User: The target is a DUF1508 domain-containing protein from Bacteroidota.

Target sequence: MNYPKFQLLRSSNSQYYFVLRSKGNGEVILKASETYTTKQNCNSAIDSVRINAPYDSRYTKKDSLSNYTFNLKAANGQILSNSESYTSSSARDNGIEAVKRDAPGAPVEDLT

Starting minibinder: MTKEQRDLFLENGFLAASQYMTKSDKKEFIRLHAALVGGDYSDSEKARMFAKMTVIIAKALARA

Folding the sequences together gives this model.
């Protein structure tokens, strides 16, 4: 099964980050809000996304003209990851539902 | 234990223990947690889920 999956990636500054690819067509639905100095810390951030994703209260929505986004945060308010930009609130809300569906069980593909 | 206290205990326990979990136990914990948070289960079913997750955390921390 190709999707859903997290992909663990190397940034241009030799740090690590992740994306989450959706079950459907493999679109990126989350991107790490920061980079991590070690692969272990990046994997820990992925695990935090998994456990926080089921809670509606962990999503913060931002609405502006043709630019609807959300972020996913931990219980302490730390932002874990950000969405892509959506052109409607309906599309953004579907993105949240995709994260709730896909993030908890998605395996990690190490592309570093 | 309130719902909020239960959730925080499980979240903190998972984050402390997840690197020490077997692949199978991590998968099971994540499945149970998502079901507990989003599912429509009786109080006794939820208590069994919580107990299973607590055992997984304890097993993982014993390997630390």
């Amino acid at each position: 099964m190709n999707y859903p999956k997290f992909q663990l990636l190397r940034s241009s500054n030799s740090q690590y980050y992740f994306v989450l690819r959706s079950k459907g067509n493999g679109e990126v639905i989350l991107k790490a809000s920061e980079t991590y100095t070690t692969k272990q810390n990046c994997n820990s951030a992925i695990d935090s996304v998994r456990i926080n994703a089921p809670y509606d209260s962990r999503y913060t929505k931002k609405d502006s003209l043709s630019n609807y986004t959300f972020n996913l945060k931990a219980a302490n308010g730390q932002i874990l990851s950000n969405s892509e930009s959506y052109t409607s609130s309906s599309a953004r809300d579907n993105g949240i539902e995709a994260v709730k569906r896909d993030a908890p069980g998605a395996p990690v593909e190490d592309l570093t | 234990m309130t719902k909020e206290q239960r959730d925080l205990f499980l979240e903190n326990g998972f984050l402390a223990a997840s690197q020490y979990m077997t692949k199978s136990d991590k998968k099971e914990f994540i499945r149970l947690h998502a079901a507990l948070v989003g599912g429509d289960y009786s109080d006794s079913e939820k208590a069994r889920m919580f107990a299973k997750m607590t055992v997984i955390i304890a097993k993982a921390l014993a390997r630390a």

Expert: All structures and binding changes here are computed predictions for each variant, not measurements.

User: In the first round, does Lys26→Tyr in the binder bring about stronger binding than the starting design has?

Expert: No, predicted binding weakens sharply. Lys26, on the binder's second helix, forms a salt bridge with the target's Asp47. Tyrosine removes the positive charge, and the variant has no reliable placement on the target, which suggests that the starting design depends on that pairing. The start remains the parent, the best design so far.

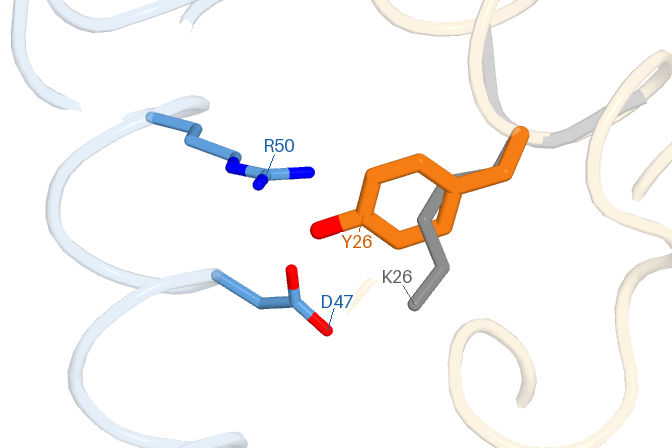
Lys26→Tyr is overlaid on the parent's pose near target Asp47 and Arg50, with the old side chain gray, the new one orange and target residues blue. These views use one predicted model apiece and draw its polar contacts as dashes; only those that persist from model to model count as bonds in the text.

User: Does the Phe14→Ala variant bind the target more tightly than the parent?

Expert: No, modelled binding is far weaker. Phe14, on the first helix, lies against the target's Asp47 and Ile51. Alanine leaves only a methyl group in place of the ring, probably too little to cover that surface, and no convincing complex emerges.

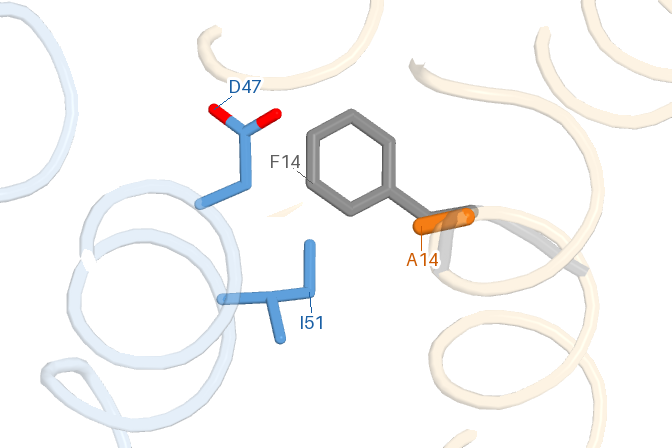
Phe14→Ala is overlaid on the parent's pose beside target Asp47 and Ile51.

User: Could Glu11→Asp boost binding?

Expert: No, it is predicted to reduce binding greatly. Glu11, on the first helix, forms a salt bridge with target Arg58 and both touches and hydrogen-bonds to target Tyr55. With aspartate, the binder's placement becomes uncertain. The charge is the same but the side chain is a carbon shorter, so reach seems to matter.

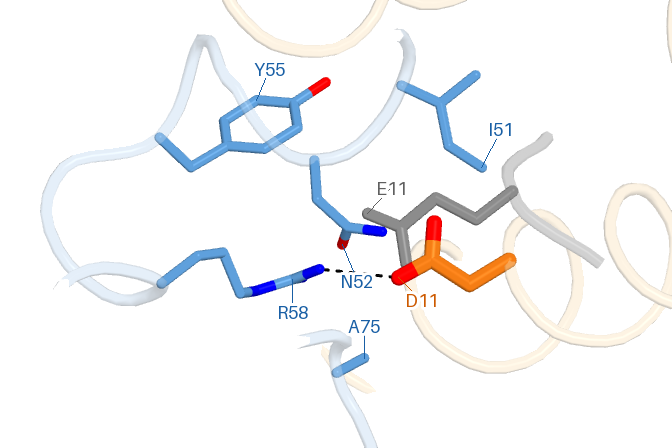
Glu11→Asp is shown among target Ile51, Asn52, Tyr55, Arg58 and Ala75.

User: Is Lys27→Tyr deleterious to binding?

Expert: No, it is about neutral in the prediction. Lys27, on the second helix, has no lasting contact with the target, whereas tyrosine hydrogen-bonds to target Arg50. An exposed hydrogen bond competes with water and may be worth little. The parent keeps its lysine.

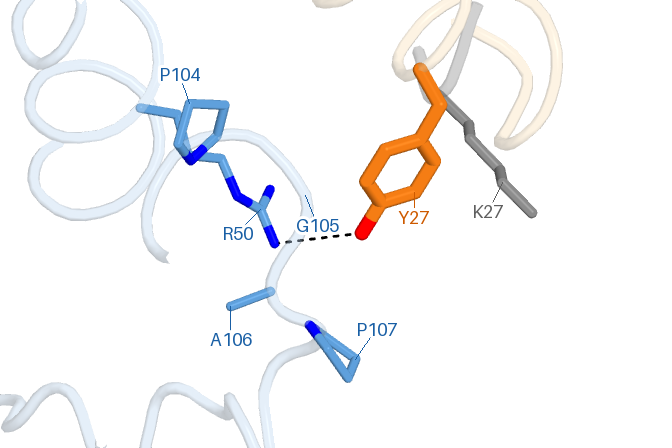
Lys27→Tyr is shown with target Arg50, Pro104, Gly105, Ala106 and Pro107.

User: Is the Asp7→Glu variant worse at binding than the parent?

Expert: No, its computed binding is roughly equivalent. Either acid at this first-helix position rests against target Tyr55, so the extra length appears to be tolerated. Elsewhere, binder Lys26 now sits close to target Arg50, another positive charge. The replacement is not carried forward.

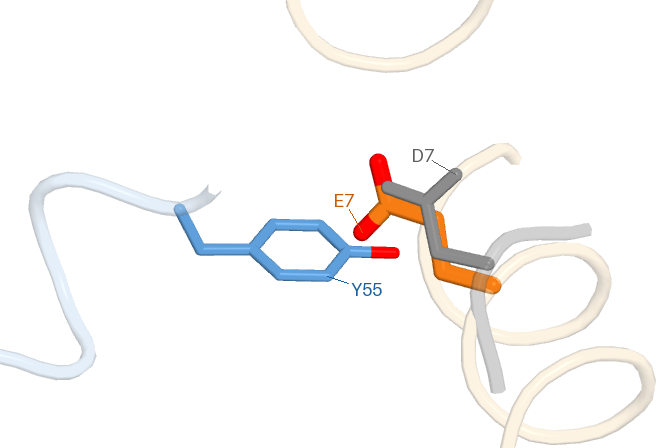
Asp7→Glu is shown beside target Tyr55.

User: Does the Ala35→Glu variant bind more tightly than the parent does?

Expert: No, it is expected to bind less tightly. Neither residue at this second-helix position makes sustained contact with the target, so the contacts do not explain the loss.

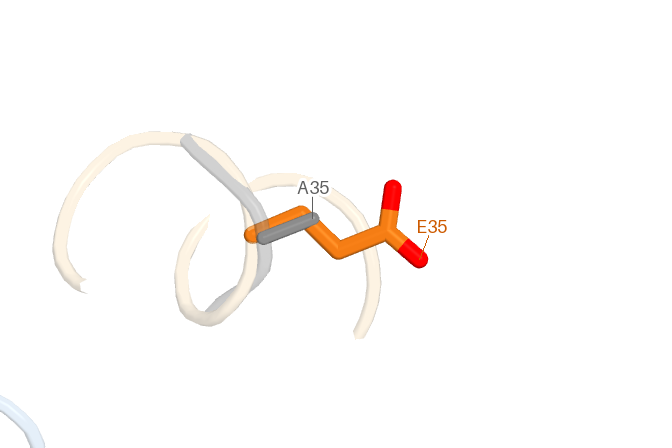
Ala35→Glu is shown with no target residue near enough to draw.

User: Does His33→Ile bring about stronger binding?

Expert: No, predicted binding weakens. His33, on the second helix, sits against target Ile51 and Tyr55 and hydrogen-bonds to the latter. Isoleucine still touches both but cannot make the bond. Binder Phe29 also loses target Ile51, while binder Glu11 leaves Tyr55 for the target's Ile51, Asn52 and Ala75 backbone. A flat ring with polar atoms may suit this spot better than a branched hydrocarbon.

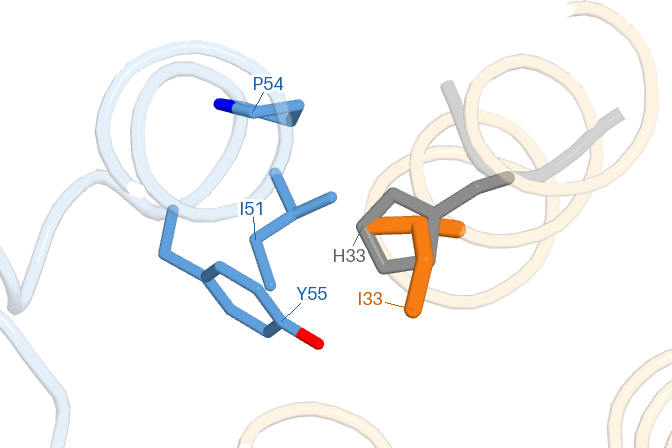
His33→Ile is shown with target Ile51, Pro54 and Tyr55.

User: Does the Asp7→Lys variant hold the target more tightly than the parent?

Expert: No, modelled binding is much weaker. Aspartate rests on target Tyr55, but with lysine the binder cannot be placed with confidence. Since glutamate is tolerated here, the charge reversal is a plausible cause, perhaps because the target's positive Arg58 lies in the same region.

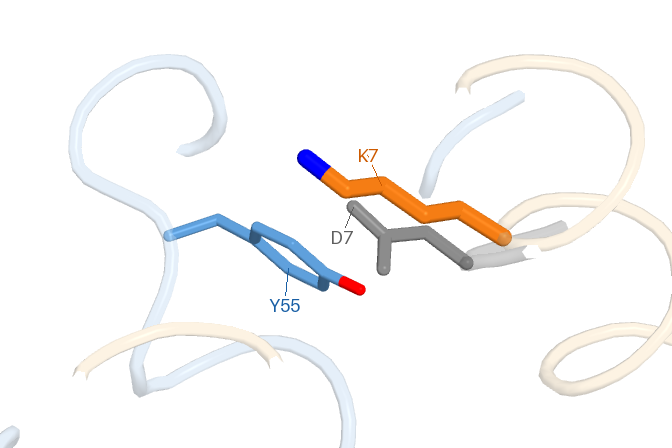
Asp7→Lys is shown beside target Tyr55.

User: Could Asp7→Asn boost binding to the target?

Expert: No, the prediction is that it reduces binding. Asparagine is about the size of aspartate and keeps the contact with target Tyr55, but it carries no charge. The series at binder position 7 points to electrostatics: another acid holds level, a neutral amide does worse, and a positive side chain does far worse.

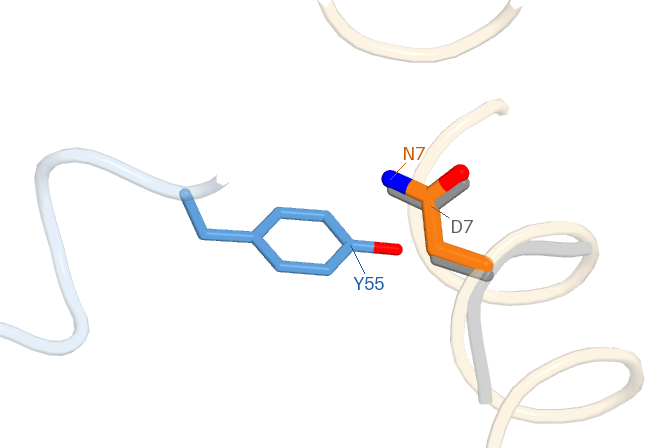
Asp7→Asn is shown next to target Tyr55.

User: Is Glu11→Arg deleterious to binding?

Expert: Yes, it is predicted to be deleterious. Arginine still touches and hydrogen-bonds to target Tyr55, and it reaches target Ile51, as binder Leu15 now does too. However, the salt bridge with target Arg58 gives way to two neighboring positive charges, and binder Gln19 loses its hydrogen bond to target Gln40. Those costs probably outweigh the added packing.

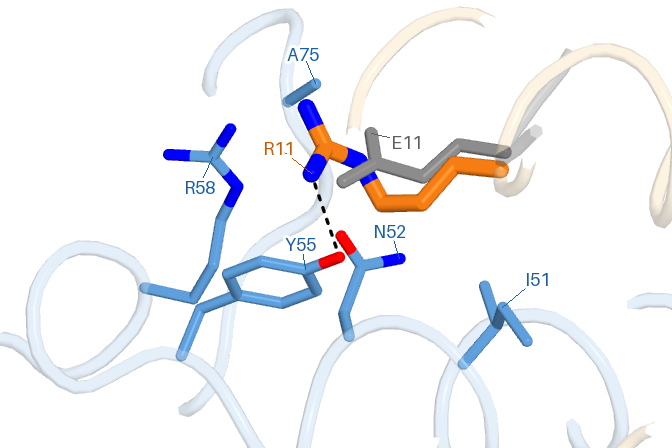
Glu11→Arg is shown among target Ile51, Asn52, Tyr55, Arg58 and Ala75.

User: Is the Met53→Leu variant worse at binding than the parent?

Expert: No, its computed binding is better, and it becomes the parent. Position 53 is on the binder's third helix, where neither residue keeps contact with the target. The differences appear elsewhere. Binder Glu11 gives up target Tyr55, hydrogen-bonds to target Asn52 and the Ala75 backbone, and nestles against Ala75. Binder Ser18 loses its hydrogen bond to target Asp47. Leucine may alter how the binder's helices fit together, but the cause is unclear, since a similar Glu11 shift accompanies a loss with His33→Ile.

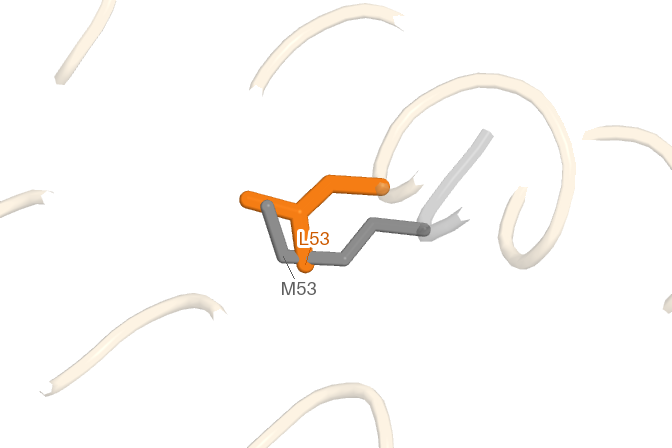
Met53→Leu is shown with no target residue close enough to include.

User: On this parent, does the Lys26→Tyr variant bind more tightly?

Expert: No, far less tightly, according to the prediction. The salt bridge from Lys26 to target Asp47 is removed, and again no dependable complex results. Leu53 alone does not make the binder tolerate this tyrosine.

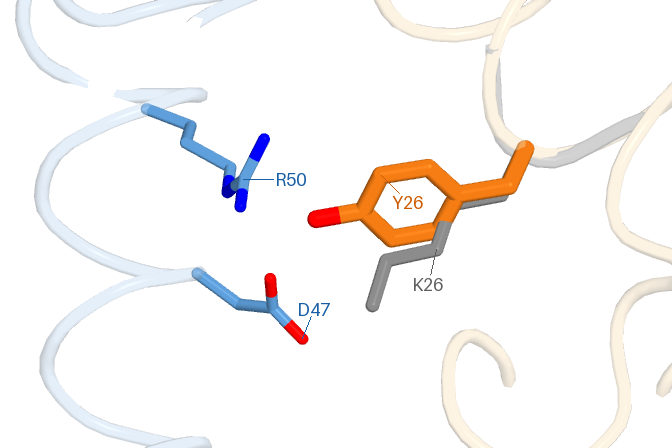
Lys26→Tyr is overlaid on the Leu53 parent's pose near target Asp47 and Arg50.

User: Does Lys27→Tyr bring about stronger binding on this parent?

Expert: No, modelled binding weakens. Where lysine has no regular partner on the target, tyrosine both hydrogen-bonds to and leans on target Arg50. These added contacts do not account for the decline, and they show that touching more of the target need not help.

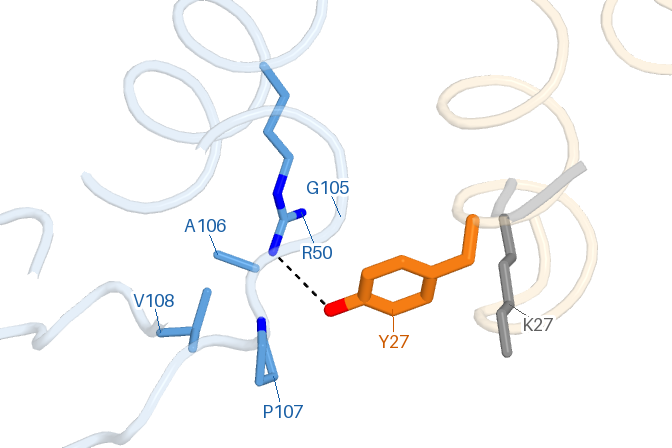
Lys27→Tyr is shown with target Arg50, Gly105, Ala106, Pro107 and Val108.

User: Does the Phe29→Tyr variant bind more tightly than the parent?

Expert: No, predicted binding is weaker. Phe29, on the second helix, presses against target Ile51, while tyrosine keeps no consistent contact with the target. Its hydroxyl would be costly to bury beside a nonpolar side chain, which may push the ring away.

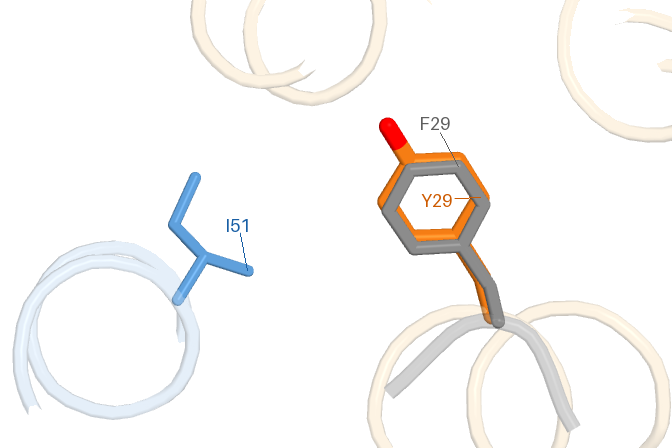
Phe29→Tyr is shown beside target Ile51.

User: Could Asn12→Glu boost binding?

Expert: Yes, it is expected to boost binding, and it joins Leu53 in the parent. Neither residue at this first-helix position engages the target steadily, but binder Ser18 regains its hydrogen bond to target Asp47. Glutamate favors helices more than asparagine does, so it may steady the helix carrying Glu11, Phe14 and Ser18. Its charge could also act at a distance.

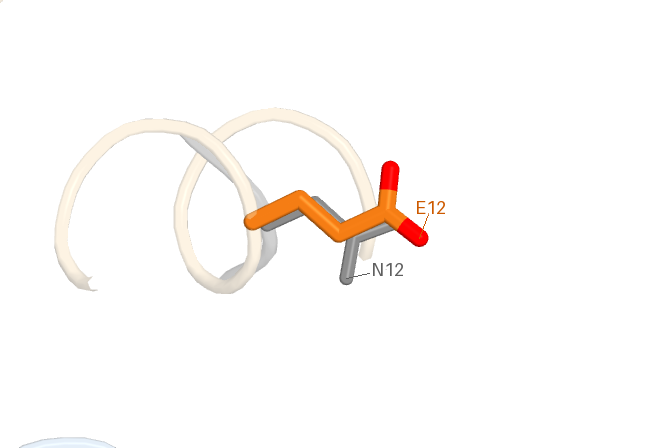
Asn12→Glu is shown with no target residue near enough to appear.

User: Is Phe14→Val deleterious to binding?

Expert: Yes, it is strongly deleterious in the prediction. Valine still touches target Ile51 but no longer reaches Asp47, and the binder shifts on the target. Binder Glu11 trades its hydrogen bonds with target Asn52 and the Ala75 backbone for one with Ser57 and a contact with Tyr55. Binder Leu15 moves from target Asp47 to Ala75. Together with the alanine result, this suggests that a small nonpolar side chain cannot stand in for the ring.

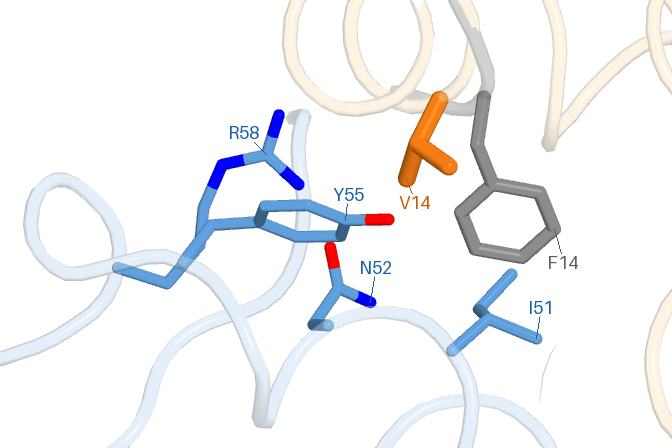
Phe14→Val is shown with the parent overlaid on the variant's pose, near target Ile51, Asn52, Tyr55 and Arg58.

User: With Glu12 and Leu53 in the binder, is the Lys26→Tyr variant worse at binding than the parent?

Expert: No, its predicted binding is better, and it becomes the parent. In place of lysine's salt bridge, tyrosine lies against target Asp47 and hydrogen-bonds to both Asp47 and Arg50. Binder Ile30 also gains contact with target Arg50. A hydroxyl can both donate and accept hydrogen bonds, which suits a neighboring acid and base.

This parent differs only by Asn12→Glu from the last one on which the same replacement fares so badly. Perhaps Glu12 secures the bound arrangement enough to spare the salt bridge, although the contacts do not show how.

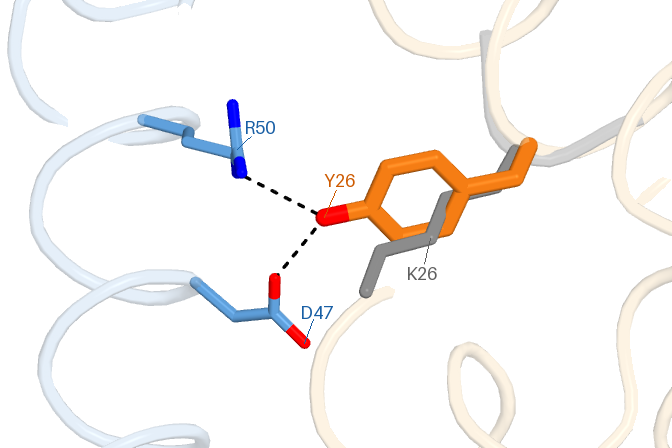
Lys26→Tyr is shown with target Asp47 and Arg50.

User: Does the Phe14→Tyr variant bind more tightly than the parent does?

Expert: No, it is modelled to bind far less tightly. The ring keeps target Ile51 but loses Asp47. The hydrogen bonds from binder Tyr26 to target Asp47 and from binder Asp7 to target Tyr55 also disappear, as does binder Glu11's packing against target Ala75. The site seems to fit phenylalanine closely, with little tolerance for an added hydroxyl.

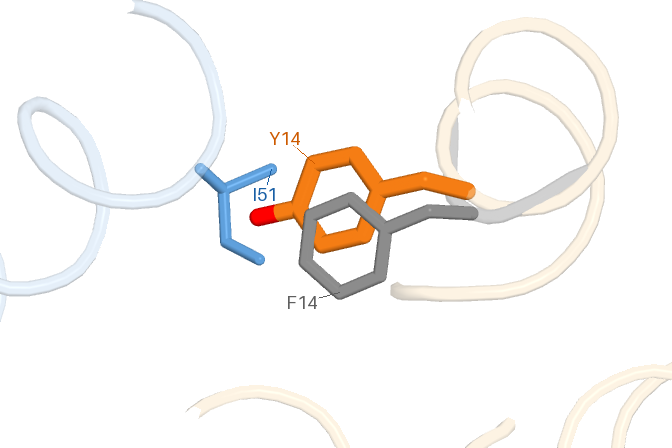
Phe14→Tyr is shown beside target Ile51, with the parent overlaid on the variant's pose.

User: Does Ile30→Arg bring about stronger binding than the parent's?

Expert: No, computed binding weakens greatly. Ile30, on the second helix, rests against target Arg50 and Pro104, and the arginine variant finds no trustworthy bound position. It probably spoils that compact nonpolar fit while bringing a positive charge toward Arg50.

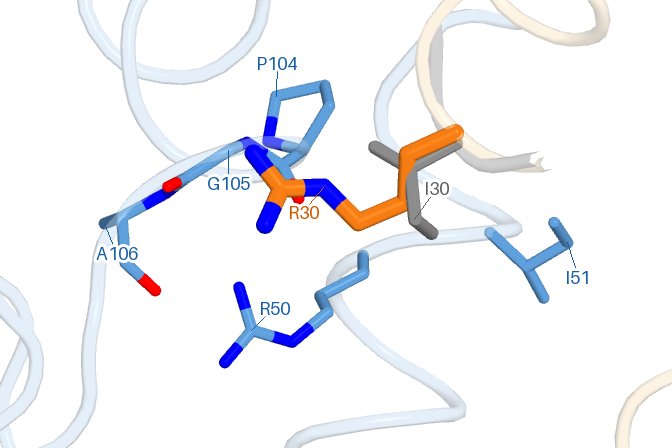
Ile30→Arg is overlaid on the parent's pose near target Arg50, Ile51, Pro104, Gly105 and Ala106.

User: Which design is best overall?

Expert: The one carrying Asn12→Glu, Lys26→Tyr and Met53→Leu. It is predicted to bind far better than the start, with a confidently modelled interface.

Final sequence: MTKEQRDLFLEEGFLAASQYMTKSDYKEFIRLHAALVGGDYSDSEKARMFAKLTVIIAKALARA

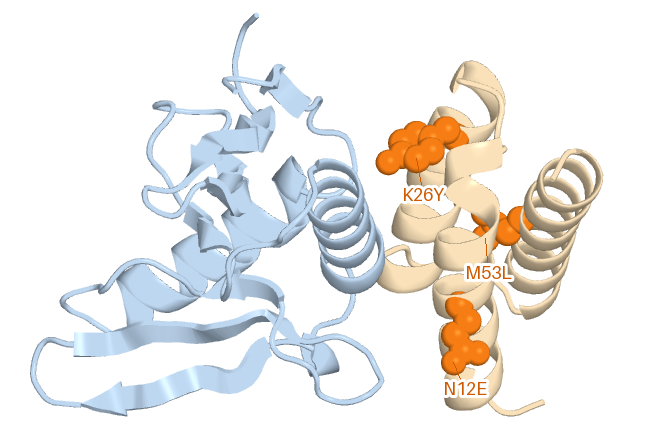
The whole final complex is shown with the target pale blue, the binder pale orange and the side chains from Asn12→Glu, Lys26→Tyr and Met53→Leu as orange spheres.

User: What does this target want from a binder?

Expert: The predictions favor close packing around target Ile51, supplied by the binder's first two helices. That means phenylalanine at 14 and 29, and histidine at 33, which also hydrogen-bonds to target Tyr55. The binder's nonpolar Leu15, Ile30 and Val37 extend the patch to target Ser48, Pro104 and Pro54 respectively, though positions 15 and 37 are untested.

Around that core, they favor an acid at binder position 7, beside target Tyr55, and glutamate at 11, long enough to pair with target Arg58. Target Asp47 takes hydrogen bonds from binder Ser18 and Tyr26. That tyrosine is favored only in the design with both Glu12 and Leu53, which appear to help indirectly; in the earlier parents, lysine does far better.

The predictions argue against shrinking binder position 14, adding a hydroxyl at 14 or 29, shortening 11, neutralizing 7, or putting a positive charge at 7, 11 or 30. Isoleucine at 33 and glutamate at 35 are also disfavored, and tyrosine at 27 adds contact without any predicted benefit.